Student: The target is a bacterial protein containing a DUF1330 domain. Its site combines helical surfaces with neighbouring loops, and the binder is an antibody Fv.

Target: MSAFLIFHGTIIDADKFSEYAQAVPATLSPFDGSITLRGKADSVLCGKHQHAIIASLRFPDLQSAHGWYHSPAYQALIPKRDQAADFTVISYEALD

Starting design: VH: EVQLVESGGGLVQPGGSLRLSCAASGFTISDYYIHWVRQAPGKGLEWVAAISASSGRIYYADSVKGRFTISADTSKNTAYLQMNSLRAEDTAVYYCSRFDYATQDSVWGQGTLVTVSS VL: DIQMTQSPSSLSASVGDRVTITCRASQDIVKALAWYQQKPGKAPKLLIYSADKLKSGVPSRFSGSRSGTDFTLTISSLQPEDFATYYCQQNEGYVWTFGQGTKVEIK

Co-folded model of the target and the binder:
């Protein structure tokens, strides 16, 4: 029904990351997307995980989540994103 | 093959009502936003409305708000445009359309003509 | 509300001519602009997406470009099958806006 994306990231260049992060919100609103959670990893309590930061982005449906990710506006930010951080990005269909 | 087929157009008097259908085949409408776009005779394209069949999110052009209702029936793989309080300026060919941002596929039906005349 | 101002409204050209059509967006839409071709009695056909990317199967004589909020469709050498009406479309999200169209006629 609704959908969300999880960005697990490790910052490479803090200044470029700040520029990237400041530009993202404007790209989300045409797809009814929003940032719902941001965090820094404190510790790994179980299992293996390497990334230092997390962001959660919520959308009305998977179509909107994928539409945003592939939109011209967000795609234009990816070169700076990739200079700024390593990300693993996974889309999820919300359960219940 | 991916296809959209509009139906339900015809002649109607001002103030009347008409329901258009947009039947999809080759894909599931709940995976996309379905759009209605109209074109008055000799005029340009005008976007009318869009719906997500999965979330129920809906958008309307200001020119049709309060008079038109877009809906979808996933069991019939069909979107609808209910047009009420029709005016002469609503006379147009009505297209339904789907666009996929990931693949850049743009799919349109053949159109159905709505004529609003006394 | 995003408005698309397309010009010219019509033009006459000969086979082999270079044709240029422009659209201006009322606000920054980055590269969220498409170009469509429409022939009489037919649905629009996508030519260019994301301002400057050619849709698969569209001839390379078609190209798109962007300078800020100004967008251009160019046909480098007009062919007989290119006489049609062309529309720009902003598609930033699911609320779309079309330019008014440019009719390209044979001279």
């Amino acid at each position: 029904m609704s959908a969300f994306l999880i960005f697990h990231g490790t910052i490479i260049d803090a200044d470029k990351f700040s520029e990237y992060a400041q530009a993202v919100p404007a790209t989300l609103s045409p797809f009814d997307g929003s940032i719902t959670l941001r965090g820094k990893a404190d510790s790994v309590l179980c299992g293996k995980h390497q990334h230092a930061i997390i962001a959660s982005l919520r959308f009305p449906d998977l179509q909107s989540a994928h539409g945003w990710y592939h939109s011209p506006a967000y795609q234009a930010l990816i070169p700076k994103r990739d200079q700024a951080a390593d990300f693993t990005v996974i889309s999820y269909e919300a359960l219940d | 093959e991916v296809q959209l087929v509009e139906s339900g157009g015809g002649l109607v008097q001002p103030g009347g009502s008409l329901r258009l259908s947009c039947a999809a085949s080759g894909f599931t409408i709940s995976d996309y936003y379905i759009h209605w776009v109209r074109q008055a005779p000799g005029k340009g394209l005008e976007w009318v409305a869009a719906i997500s069949a999965s979330s129920g999110r809906i958008y309307y052009a200001d020119s049709v708000k309060g008079r038109f209702t877009i809906s979808a029936d996933t069991s019939k793989n069909t979107a609808y445009l209910q047009m009420n309080s029709l005016r002469a300026e609503d006379t147009a060919v009505y297209y339904c359309s789907r666009f996929d941002y990931a693949t850049q596929d743009s799919v349109w039906g053949q159109g159905t003509l709505v004529t609003v005349s006394s | 509300d995003i408005q698309m101002t397309q010009s010219p409204s019509s033009l006459s050209a000969s086979v082999g001519d270079r044709v240029t059509i422009t659209c201006r967006a009322s606000q920054d839409i980055v590269k969220a602009l498409a170009w469509y071709q429409q022939k009489p009695g037919k649905a629009p056909k996508l030519l260019i997406y994301s301002a400057d990317k050619l849709k698969s199967g569209v001839p390379s004589r078609f190209s798109g470009s962007r300078s800020g909020t100004d967008f251009t469709l160019t046909i480098s050498s007009l062919q007989p099958e290119d006489f049609a009406t062309y529309y720009c479309q902003q598609n930033e999200g699911y609320v779309w806006t079309f330019g008014q169209g440019t009719k390209v006629e044979i001279k």

How should I read the results?

Tutor: All structures and binding effects here are computed, with a model scoring the interface, and none is measured. H: and L: mark the antibody's heavy and light chains, each numbered sequentially; unprefixed residues belong to the target. Each round is compared with the reference, the best design so far.

Student: The first mutation is H:S54H, in CDR-H2, where serine grazes M1 and D61. What happens?

Tutor: It scores below the reference, with no reliable placement on the target. Histidine may be too bulky for this edge.

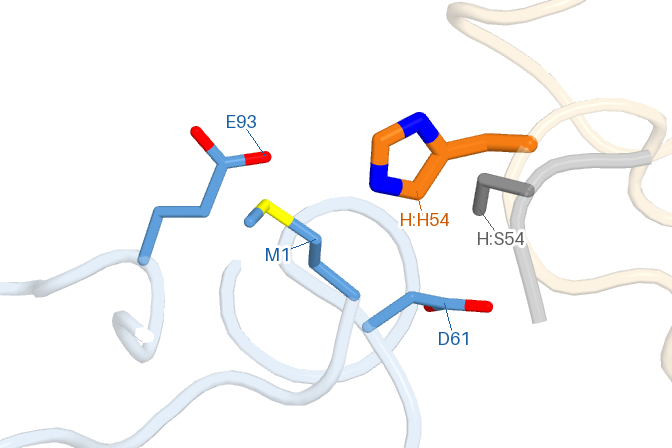
H:S54H near M1, D61 and E93, with the old side chain gray, the new one orange and target residues blue. Only one of the repeated predictions is pictured each time, with dashes for its possible hydrogen bonds; the text follows the consensus of the predictions, so the two can differ.

Student: Next door, H:S55 rests against P60 and D61 and hydrogen-bonds to D61. What about H:S55K?

Tutor: It is predicted to destabilize the complex, and the binding arrangement becomes uncertain. Lysine could complement D61's charge, but probably cannot reproduce serine's short-range bond.

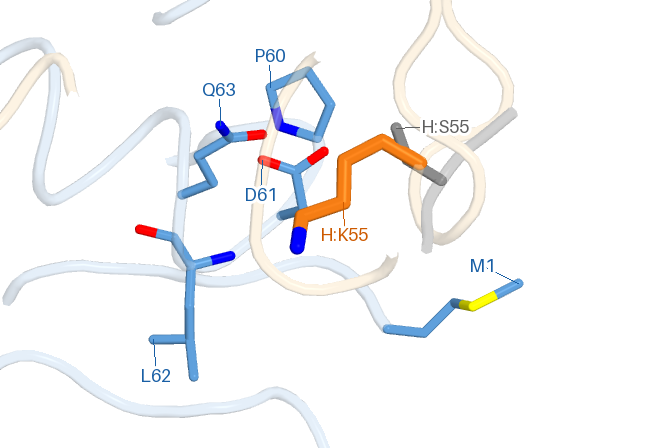
H:S55K laid onto the reference pose, near P60, D61 and Q63.

Student: In CDR-H1, H:Y33 lies against Q63, bonds to it through the backbone and hydrogen-bonds to S64. And H:Y33T?

Tutor: Inferior by the score, with no dependable pose. Threonine keeps a hydroxyl but likely lacks the reach.

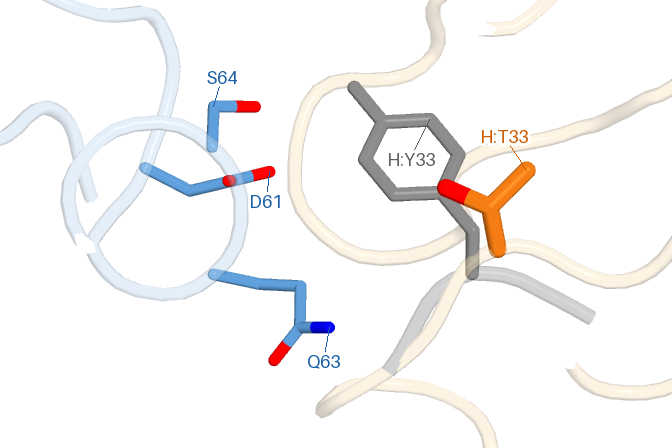
H:Y33T beside D61, Q63 and S64.

Student: Now H:R57L/H:Y101F/L:V30T/L:G93V. H:R57 forms a salt bridge with D32, and H:Y101 contacts F31, G67, H70 and P72. L:V30 touches A73, while L:G93 skims P30 and F31.

Tutor: The combination scores below the reference and cannot be placed with confidence. Leucine cannot make the salt bridge, a plausible cost, but no mutation can be blamed individually.

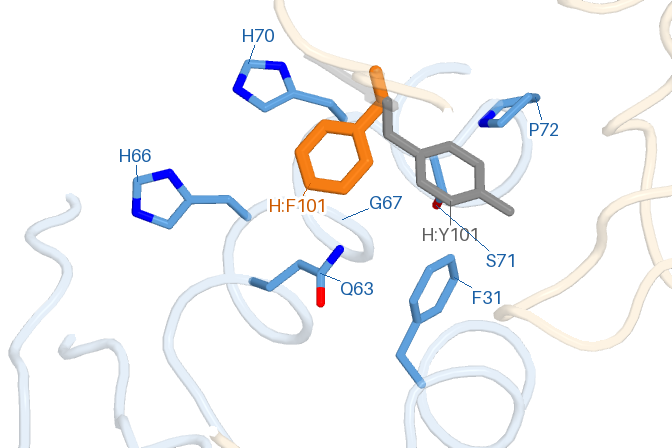
H:Y101F laid onto the reference pose, near F31, G67, H70 and P72.

Student: L:S50, in CDR-L2, sits against P72. How does L:S50F fare?

Tutor: It is inferior by the score, and its pose is unresolved. Aromatic rings often suit proline, but this one may not fit.

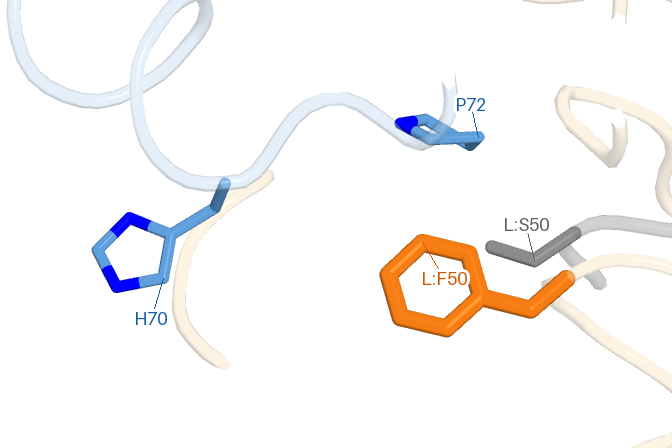
L:S50F near H70 and P72.

Student: And L:S50G, removing the side chain that meets P72?

Tutor: That also scores below the reference, without a trustworthy pose. Glycine presumably gives up the contact and loosens the loop.

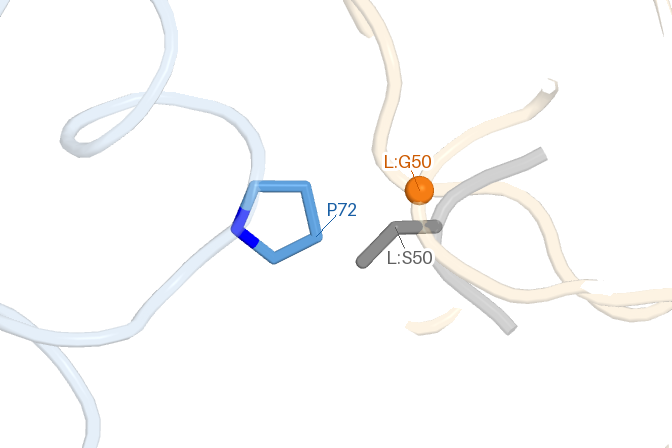
L:S50G beside P72.

Student: What about L:V30L, in CDR-L1, where valine touches A73?

Tutor: It is predicted to destabilize the complex. No convincing pose emerges, so the contacts offer no explanation.

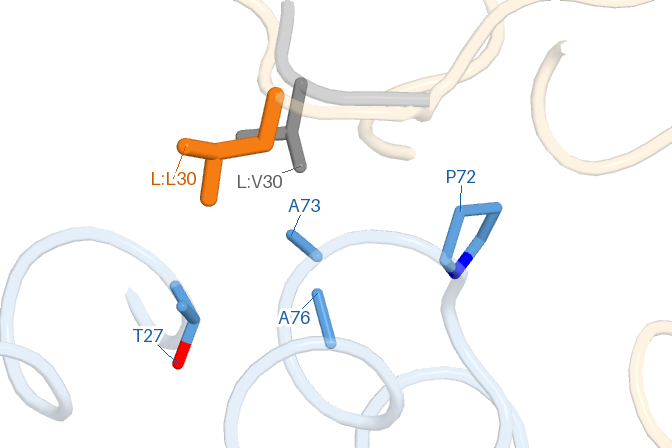
L:V30L near T27, P72 and A73.

Student: H:S54D puts an acid where serine brushes M1 and D61. The result?

Tutor: It scores below the reference, its placement uncertain. Repulsion from D61 is possible, although histidine also loses here, so serine's small size may matter too.

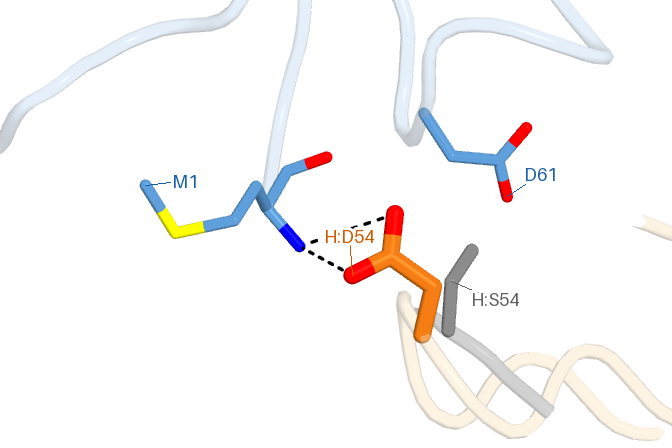
H:S54D near M1 and D61.

Student: Next is H:S52A/H:S54G/H:S55T/L:S50T. H:S52 and H:S55 hydrogen-bond to D61, H:S54 lies at its fringe, and L:S50 meets P72.

Tutor: The set is inferior by the score and yields no reliable pose. Alanine removes one hydroxyl partner of D61, which may contribute, but the effects cannot be separated.

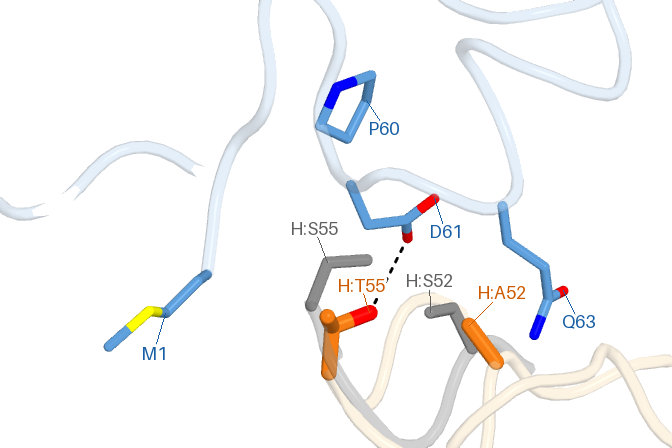
H:S55T and H:S52A near P60, D61 and Q63.

Student: In CDR-L3, L:E92 leans on P30. What does L:E92N do?

Tutor: It scores above the reference and is carried forward. Asparagine still contacts P30, so the contacts alone do not explain the gain. A neutral amide may be easier to bury beside proline than a charge.

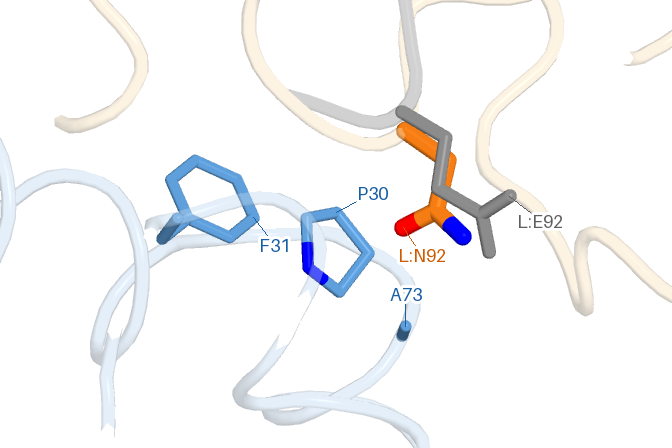
L:E92N near P30, F31 and A73.

Student: Then H:R57K/H:A102Q/H:Q104W/L:V30Y. H:R57 pairs with D32 and L:V30 touches A73. In CDR-H3, H:A102 meets H70, while H:Q104 has no consistent contact.

Tutor: Together they are predicted to stabilize the complex, and all four join the reference. H:K57 keeps the salt bridge and reaches P60. H:Q102 contacts H66 and H70, hydrogen-bonding to H66. H:W104 lies against P72, and L:Y30 stays on A73.

Elsewhere, H:D31 gains a backbone hydrogen bond with Q63 and H:Y33 settles against D61, while H:Y101 loses H70 and L:S50 slips back from P72. The new bonds and the tryptophan's cover over proline plausibly help, but credit belongs to the group.

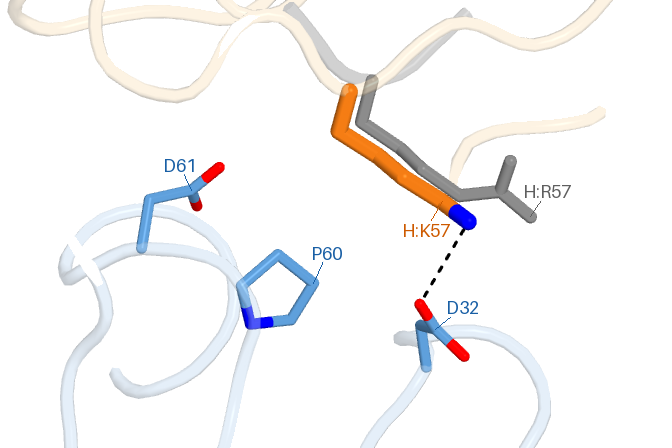
H:R57K beside D32, P60 and D61.

Student: What about H:Q102A/L:Y30D/L:Y94F/L:V95I? H:Q102 engages H66 and H70, and L:Y30 touches A73. L:Y94 contacts F31 and S64 and hydrogen-bonds to the Q63 backbone. L:V95 makes no lasting contact.

Tutor: This scores below the reference. H:A102 retains only H70, and L:F94 keeps its packing but loses the bond. L:D30 still touches A73, L:I95 stays uninvolved, and H:Y101 loses P72. The missing hydrogen bonds are likely costs, though neither is isolated.

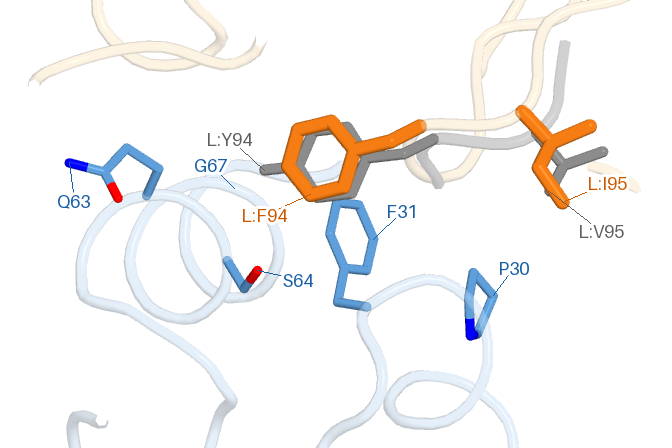
L:Y94F and L:V95I near F31, Q63 and S64.

Student: L:G93 only skims P30 and F31. How about L:G93Y?

Tutor: It scores far below the reference, with no credible pose. The loop may need glycine's flexibility or lack room for a side chain, which would also fit the losing combination containing L:G93V.

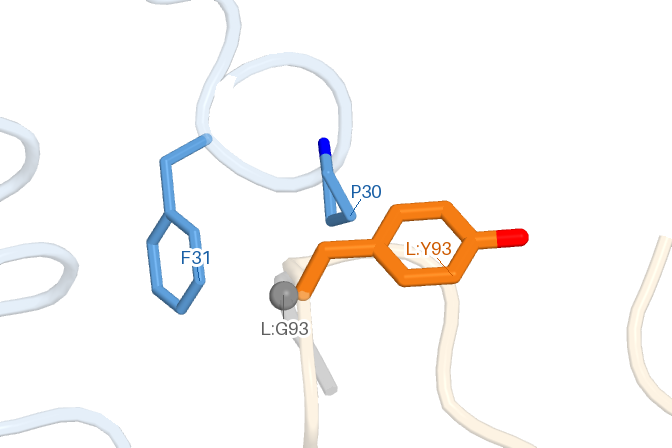
L:G93Y laid onto the reference pose, beside P30 and F31.

Student: L:S50 now makes only glancing contact with P72. And L:S50V?

Tutor: It is superior by the score and becomes the reference. Valine restores packing against P72, suggesting that a compact nonpolar group fits where phenylalanine is too large and glycine too small. Similarly sized threonine appears only in a losing combination, and those earlier variants all precede H:W104.

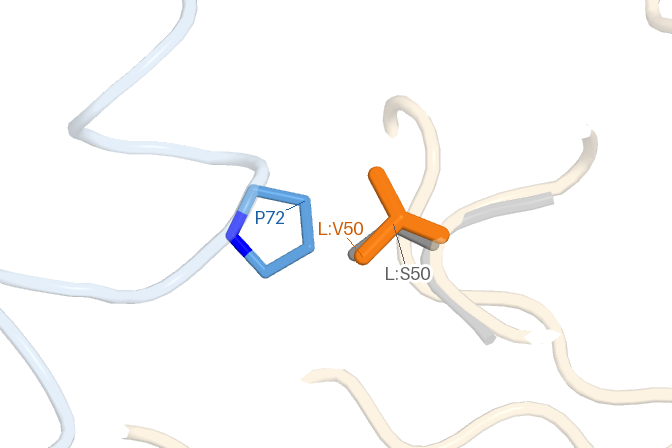
L:S50V beside P72.

Student: H:Y33 now hydrogen-bonds to D61 and S64 and rests against D61 and Q63. What does H:Y33F do?

Tutor: It is predicted to destabilize the complex greatly. Phenylalanine makes neither bond and only brushes those three residues. Taken with the threonine result, this suggests the position needs a hydroxyl held out at tyrosine's length.

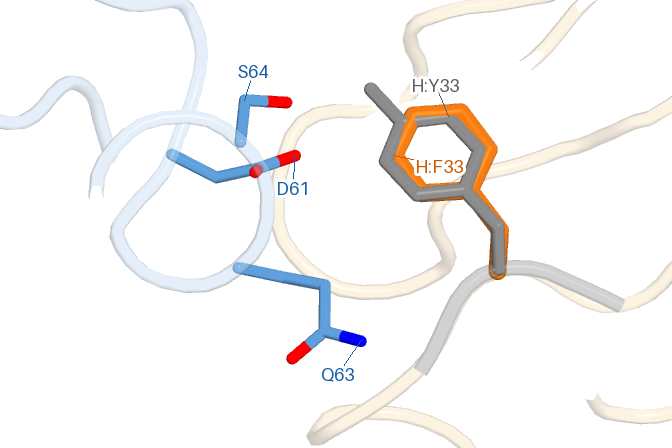
H:Y33F beside D61, Q63 and S64.

Student: And H:S55T alone, where serine contacts and hydrogen-bonds to D61?

Tutor: It scores far below the reference. Threonine keeps both interactions; H:Y59 gains a hydrogen bond to D32, and H:K57 loses P60. Those shifts hardly explain so large a drop. Since lysine also loses, the spot may tolerate little beyond serine's size.

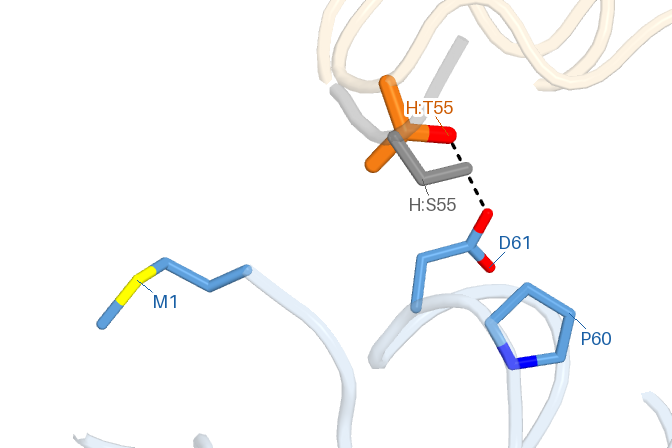
H:S55T near M1, P60 and D61.

Student: Which design comes out best overall?

Tutor: The one from round 14, carrying H:R57K/H:A102Q/H:Q104W/L:V30Y/L:S50V/L:E92N. It scores far above the starting design, and its interface is predicted with confidence.

Final design: VH: EVQLVESGGGLVQPGGSLRLSCAASGFTISDYYIHWVRQAPGKGLEWVAAISASSGKIYYADSVKGRFTISADTSKNTAYLQMNSLRAEDTAVYYCSRFDYQTWDSVWGQGTLVTVSS VL: DIQMTQSPSSLSASVGDRVTITCRASQDIYKALAWYQQKPGKAPKLLIYVADKLKSGVPSRFSGSRSGTDFTLTISSLQPEDFATYYCQQNNGYVWTFGQGTKVEIK

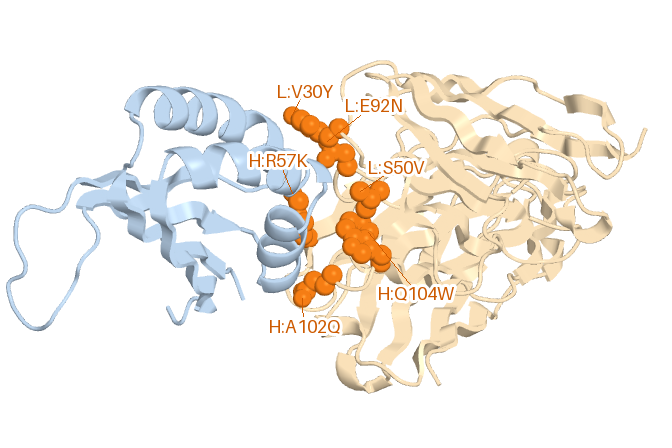
The whole final complex, with the target pale blue, the binder pale orange and side chains that differ from the start as orange spheres.

Student: So what does this target want from a binder?

Tutor: The predictions favor a precise hydroxyl network around D61: tyrosine at H:33, also bonding to S64, and serines at H:52 and H:55. Nearby, a positive side chain at H:57 pairs with D32.

They also favor mostly nonpolar cover over the helical face and adjoining loop. H:W104, L:V50 and L:A32 surround P72, L:Y30 meets A73, and H:Y101 and L:Y94 contact F31. Hydrogen bonds from H:Q102 to H66 and from L:Y94 to the Q63 backbone supplement that packing, and neutral asparagine is preferred to glutamate at L:92, beside P30. Support for the residues at H:57, H:102, H:104 and L:30 comes only from grouped mutations.

By the same predictions, avoid enlarging H:S54, H:S55 or L:G93, shortening H:Y33 or removing its hydroxyl, and placing either glycine or a bulky ring at L:50.